# Minibinder variants against a DinB superfamily protein

The target is a DinB superfamily protein from Bacteroidota.

Target sequence: MKRPQAEEFPLFYKGYVDTVSDDVLSELEHQIDSFTALLKNIPQEKASFAYAEGKWTIKELAGHVIDTERIMSYRALRIARNDTTPLPGFDENNYVSNAHFEDRSLESLADEFAALRKANMYLIRSFNEAETDRSGVSNEKPISVRALIFIMAGHVNHHSAILKQRYL

Starting minibinder, 66 residues: MELPLTPAQKERYAAILEIIYEHGAWSDSFISEKDRLARRYLAAGPFDGDAFLTRFEALVERYADQ

Predicted complex (target, then binder):
Amino acid sequence: MKRPQAEEFPLFYKGYVDTVSDDVLSELEHQIDSFTALLKNIPQEKASFAYAEGKWTIKELAGHVIDTERIMSYRALRIARNDTTPLPGFDENNYVSNAHFEDRSLESLADEFAALRKANMYLIRSFNEAETDRSGVSNEKPISVRALIFIMAGHVNHHSAILKQRYL
Amino acid sequence: MELPLTPAQKERYAAILEIIYEHGAWSDSFISEKDRLARRYLAAGPFDGDAFLTRFEALVERYADQ
């Protein structure tokens, strides 16, 4: 799968795309093990830690990664199926505040991410080049299926880095 | 959307974009709030670039490393 061109995604998603290797499928598959291991190795006493007031806890950050996996794969599915309906954005802060992620263990959240990414790998690998070239409108911005796939990988890379740098 | 910024304000805007890139202010909520902020200042008569940029910096600080 070739890298998305700058015109295929909103400028502000460039940071996600730049973290991703050219072999995005291998990176997505590897993240099943690497992100779940990262979460499962966090001591339980740190699971509700936030590094500053107003920032997510580790559980909330993990839950946000899971929510974003669902949203981005849903967008990729609809656009790849040639559905031209403009897709809404989502308020990730409102999602976290309504999700009750603090009632979950990090192990349960890690297992949910692994299952979700495994299912999404079947969808992503089924796309041909014409489908990955398709663009739609998401959160009022044009975006390609290819860009969404890179963003799924880059989003996990971004939050893995935040965990290591700010929480651990 | 191109904003009516002076050359000095364009430099300040570019510096804010570098902070966004380095600190991960890339969410749907951030993008939506930024667009709403820009639309508000564009609609409010003469465009006050300094006030817009001050508000934009504050928005970026809220989303930094999130």

All structures and binding effects described here are computed predictions, not laboratory measurements.

1. Y63L, made on the starting sequence as the first baseline, sends computed binding sharply down. In helix 3 of the binder, Y63 hydrogen-bonds to target N93, which a leucine side chain cannot do. The mutant cannot be placed reliably on the target, so it is unclear whether that bond or some structural role of the ring matters. The baseline is unchanged.

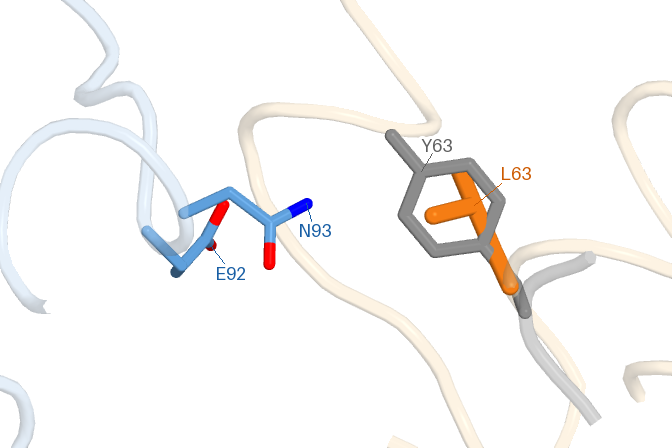
Y63L near target E92 and N93, with the old side chain in gray, the new one in orange and target residues in blue. Only one of the repeated predictions is pictured each time, with dashes for its possible hydrogen bonds; the text goes by what most predictions agree on, which may be fewer bonds.

2. I31Q is expected to hurt binding badly. Binder I31, in helix 2, rests against target F12 and Y13, whereas the glutamine design has no dependable modelled complex. A polar amide is probably a poor substitute for hydrocarbon beside these aromatic rings, and I31 stays.

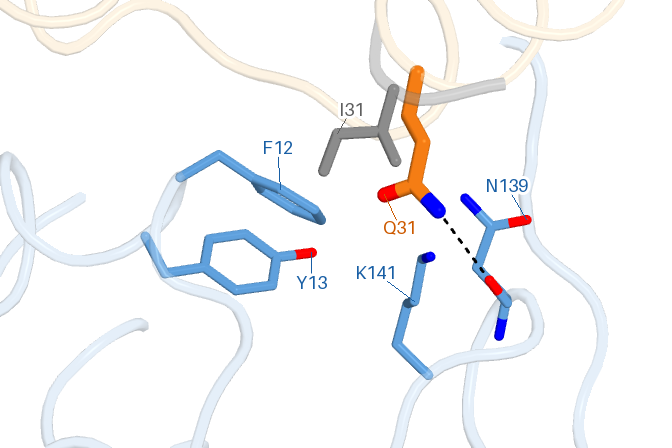
I31Q with target F12, Y13, N139 and K141.

3. L17A is computed to be strongly unfavorable and is dropped. Neither side chain at this helix 1 position holds a steady contact with the target. Elsewhere, binder G24 and W26 gain hydrogen bonds to target H158 and F12 respectively, while binder D28 comes close to the like-charged target E92. These shifts suggest that leucine helps hold the binder's interface in shape.

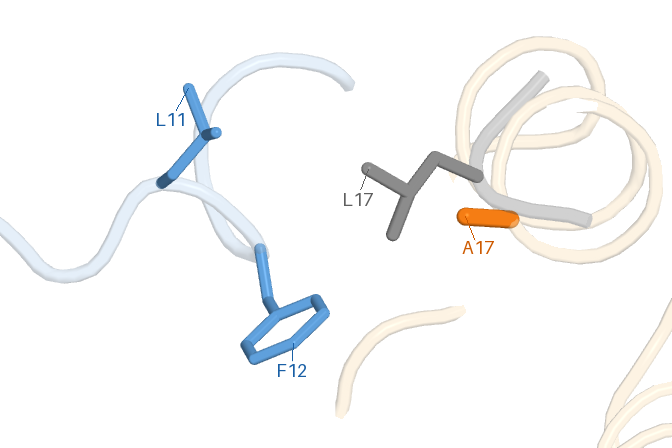
L17A with target L11 and F12.

4. With W26A, computed binding goes up, and this design becomes the baseline. The tryptophan in the binder's loop lies against target F12, while alanine meets target Y13 and Y16 as well. Binder L17 gains contact with target L11, binder D28 with target G89, and the binder's G24 backbone bonds to target Y16. Removing the bulky ring appears to let the loop settle closer, outweighing the lost hydrogen bonds from binder S27 to target E92 and from binder Y63 to target N93.

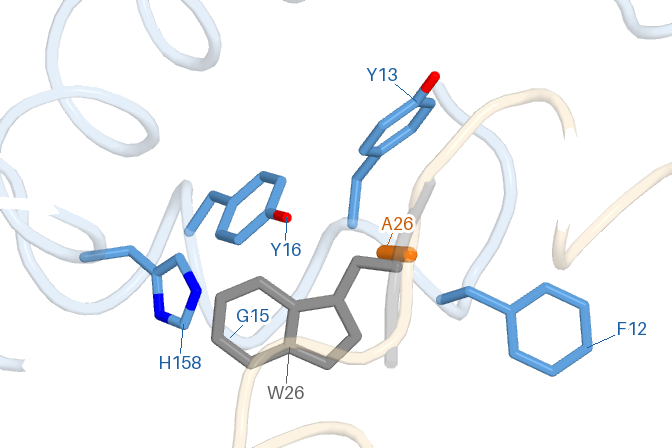
W26A with target F12, Y13, G15, Y16 and H158.

5. S29A is expected to help and joins W26A in the baseline. This helix 2 position gives up its side-chain hydrogen bond to target E92, keeps the backbone one, and now sits against target D91. Binder F56 also gains contact with target F12. Alanine favors a helix more than serine does, which may be worth more here than the hydroxyl's bond.

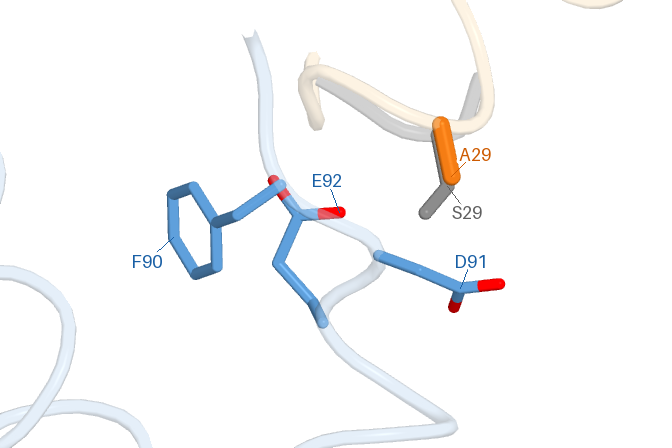
S29A with target F90, D91 and E92.

6. F30V brings computed binding down steeply and is not kept. Both side chains touch target F12 from helix 2, and binder Q66 even gains a hydrogen bond to target W56, so the contacts do not explain the drop. Valine is short and branches next to the backbone, which may suit this helix poorly.

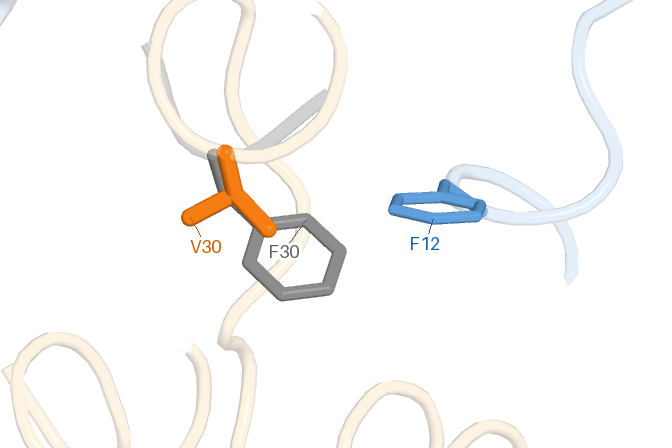
F30V beside target F12.

7. Y13K, in the binder's helix 1, is computed to be highly unfavorable. Binder Y13 only grazes target F12, and lysine makes no lasting target contact. However, binder I31 loses touch with target Y13, and binder F56 with target F12. The tyrosine, which is retained, probably braces the residues that form the interface.

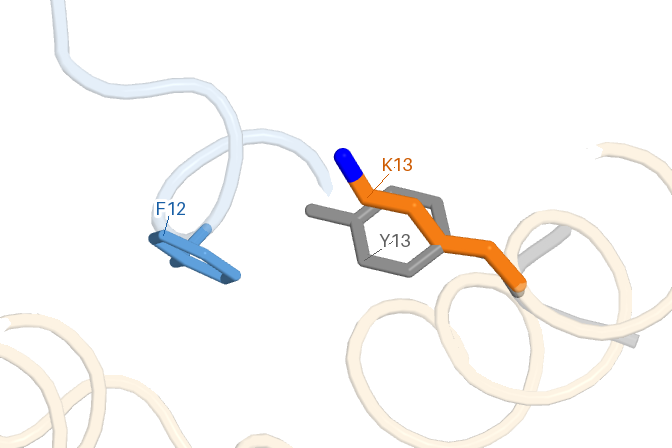
Binder mutation Y13K beside target F12.

8. A26S is expected to hurt, so the baseline keeps alanine. Serine preserves the contacts with target F12, Y13 and Y16 and adds a hydrogen bond to the F12 backbone. Meanwhile, binder I31 parts from target K141, and binder F56 from target F12. The new bond may not repay the cost of taking a hydroxyl out of water and placing it among aromatic rings.

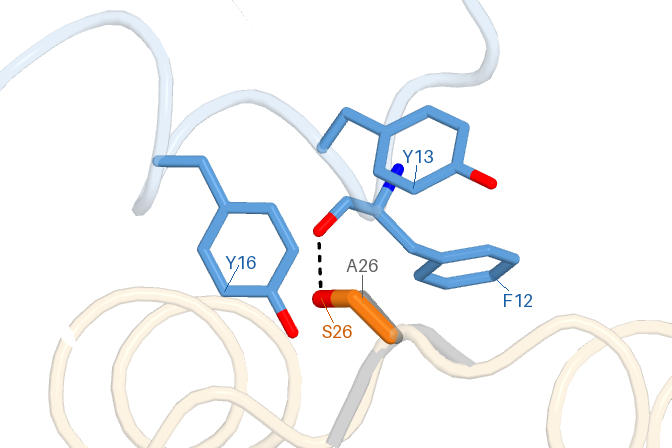
A26S with target F12, Y13 and Y16.

9. With A26Q, computed binding goes far down, and alanine again stays. Glutamine touches target F12 and Y16 but no longer target Y13. The bond from the binder's G24 backbone to target Y16 disappears, as does the contact of binder I31 with target K141. Together with tryptophan and serine, this points to a tight site that prefers a small, nonpolar side chain.

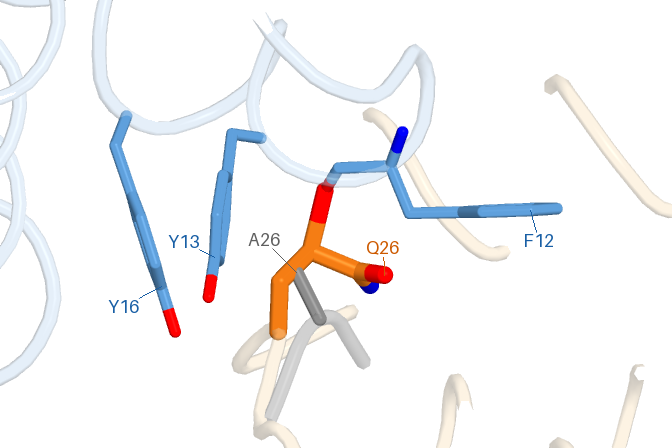
A26Q with target F12, Y13 and Y16.

10. A64K is computed to be unfavorable and is set aside. In the binder's C-terminal tail, either residue bonds to target K55 through its backbone, but the distant bond from binder G24 to target Y16 is lost. Lysine adds no interaction, and the local contacts offer no clear reason for the decline.

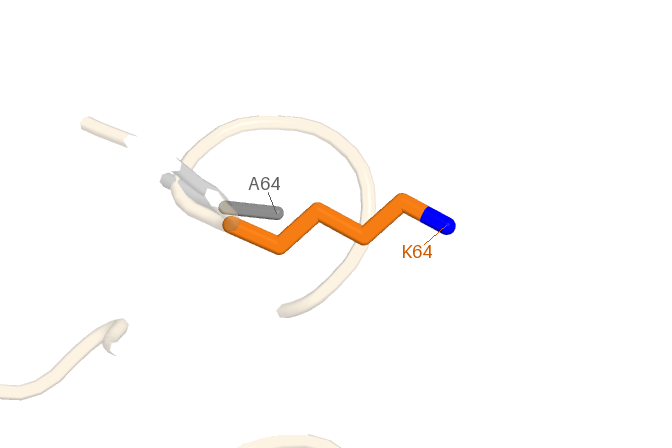
A64K, with no target residue near enough to be drawn.

11. G24Q is expected to hurt a great deal. Glutamine keeps this loop position's backbone bond to target Y16, adds a hydrogen bond to the backbone of target G15, and lies against target G15, Y16 and H158. Yet binder A26 loses its contact with target Y16. Glycine, which stays, may permit a loop shape or a closeness of approach that the added contacts cannot replace.

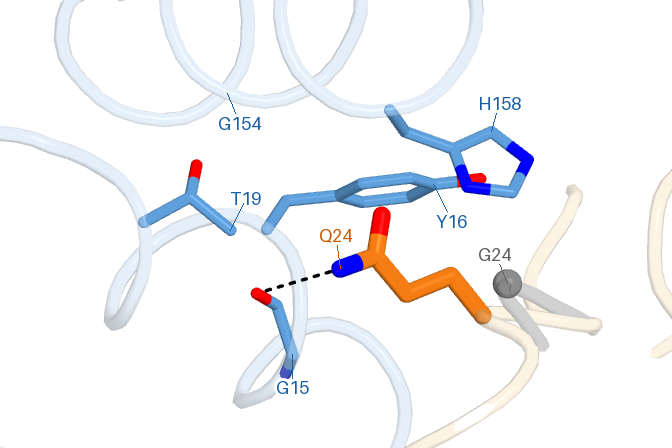
G24Q with target G15, Y16, T19, G154 and H158.

12. F30M leaves computed binding about the same, and the baseline keeps F30. Methionine only brushes target F12, where phenylalanine makes fuller contact. Binder Y21 gains a hydrogen bond to the backbone of target L11 and binder S27 gains one to target E92, while binder I31 leaves target K141. Given the valine result, a long hydrophobic side chain that suits a helix seems to matter more than a ring.

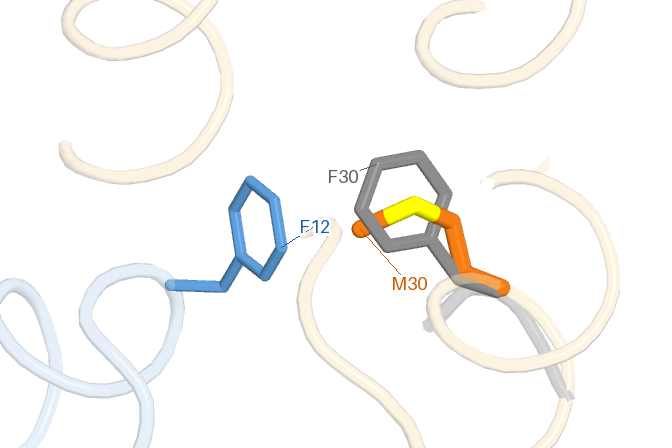
F30M beside target F12.

13. Computed binding goes down with S27N, which is not carried forward. Both serine and asparagine lie against target E92, but neighboring binder A26 loses contact with target Y16. The larger side chain may nudge the loop out of its close fit.

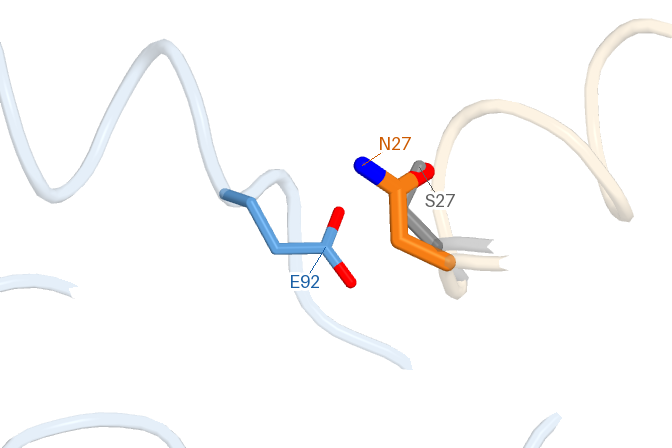
S27N beside target E92.

14. A29K is computed to be roughly neutral, so A29 remains. Lysine keeps the contact with target D91 and the backbone bond to target E92, and adds a salt bridge to D91. Competition from water and the cost of fixing a flexible side chain may cancel that gain. Like alanine, lysine is generally more at home in a helix than serine.

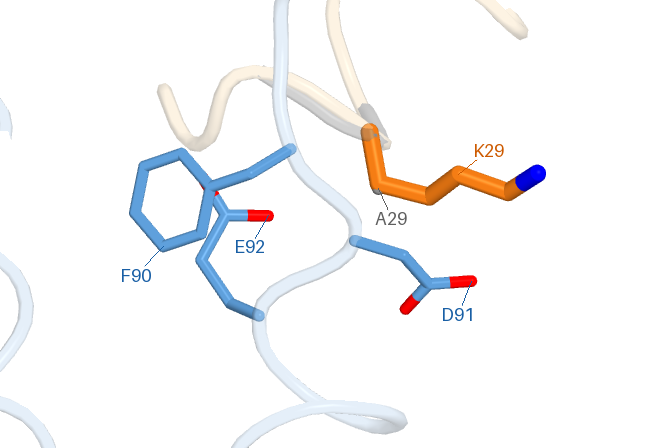
A29K with target F90, D91 and E92.

15. Y21E is expected to hurt severely and is discarded. From helix 1, binder Y21 spreads across target L11, K14 and G15. Glutamate keeps only K14, forming a salt bridge, and brings its negative charge near target D18. Binder F56 also loses target F12. The salt bridge apparently cannot offset the repulsion and the loss of the ring's broad surface.

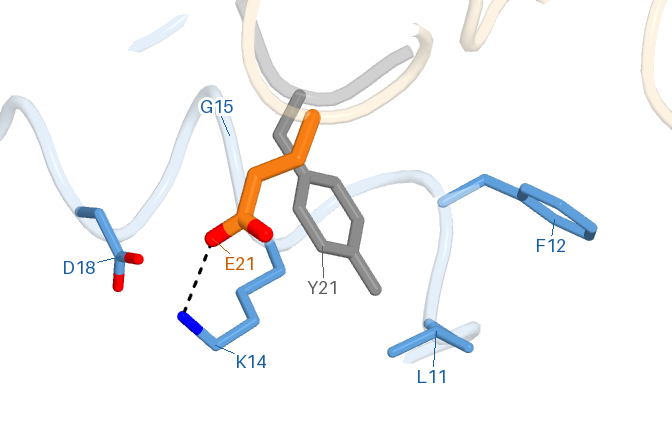
Y21E with target L11, F12, K14, G15 and D18.

16. D28Y drives computed binding far down, and aspartate is retained. At the start of helix 2, binder D28 forms a salt bridge with target R75 and hydrogen bonds to target Y13 and the F90 backbone. It nestles against target G89, F90 and N139, and its own backbone bonds to target E92 and N139. The tyrosine design yields no trustworthy arrangement of the complex. A large, neutral ring probably cannot serve a site suited to a short acid, even though it removes a like charge near target E92.

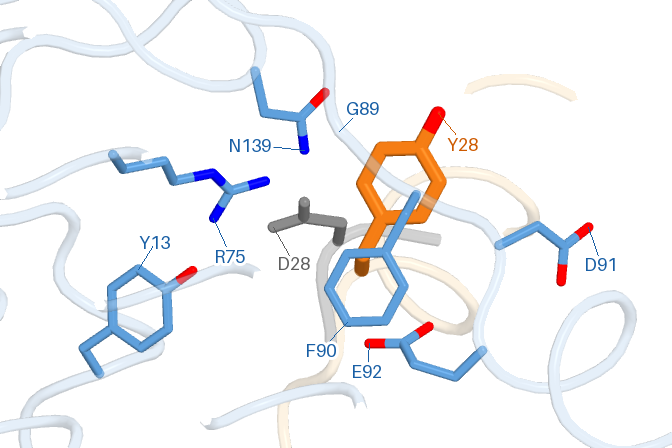
D28Y with target Y13, R75, G89, F90, D91, E92 and N139.

17. K34Y is computed to be favorable and enters the baseline. Lysine and tyrosine both lean on target F12 from helix 2, and binder I31 gives up its own contact with that residue. An aromatic ring plausibly covers the phenylalanine better than a flexible, charged chain, though the contacts alone do not establish this.

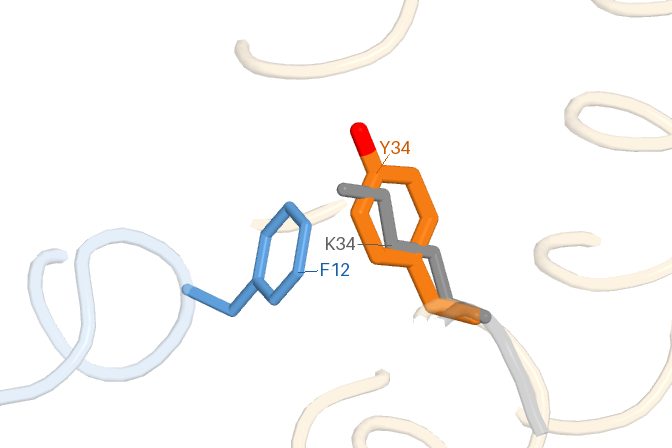
K34Y beside target F12.

The best design of the series carries W26A, S29A and K34Y. Its computed binding is far better than that of the start, and its interface is predicted with confidence.

Final sequence: MELPLTPAQKERYAAILEIIYEHGAASDAFISEYDRLARRYLAAGPFDGDAFLTRFEALVERYADQ

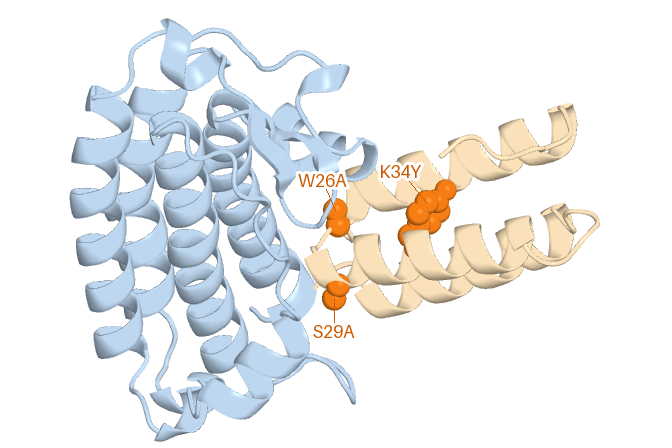
The whole final complex, with the target in pale blue, the binder in pale orange and the side chains that differ from the start as orange spheres.

Against this target, the predictions favor a hydrophobic and aromatic cradle around target F12, formed by binder L17, I20, Y21, F30, Y34 and F56. Tyrosine is preferred to the charged residues compared at binder positions 21 and 34, and position 30 accepts phenylalanine or methionine but not valine. Binder I31, which in the final design meets target P10, Y13 and K141, is best left hydrophobic.

The predictions also favor a compact binder loop, with G24 and A26 against target Y16 and S27 beside target E92. Binder D28 follows as the polar anchor to target R75, Y13 and F90, and position 29 suits a helix-forming residue such as alanine or lysine. Further polar links join binder S32, D35, D65 and Q66 to target N139, K141, R166 and N93 respectively, although no mutation tests them.

The changes to avoid are added bulk in the binder's loop or at position 28, an acid near target D18, and lysine at binder position 64. Binder Y13, L17 and Y63 are worth keeping even where their direct contact with the target is sparse. An extra hydrogen bond or salt bridge does not by itself raise computed binding, and close fit appears to count for more.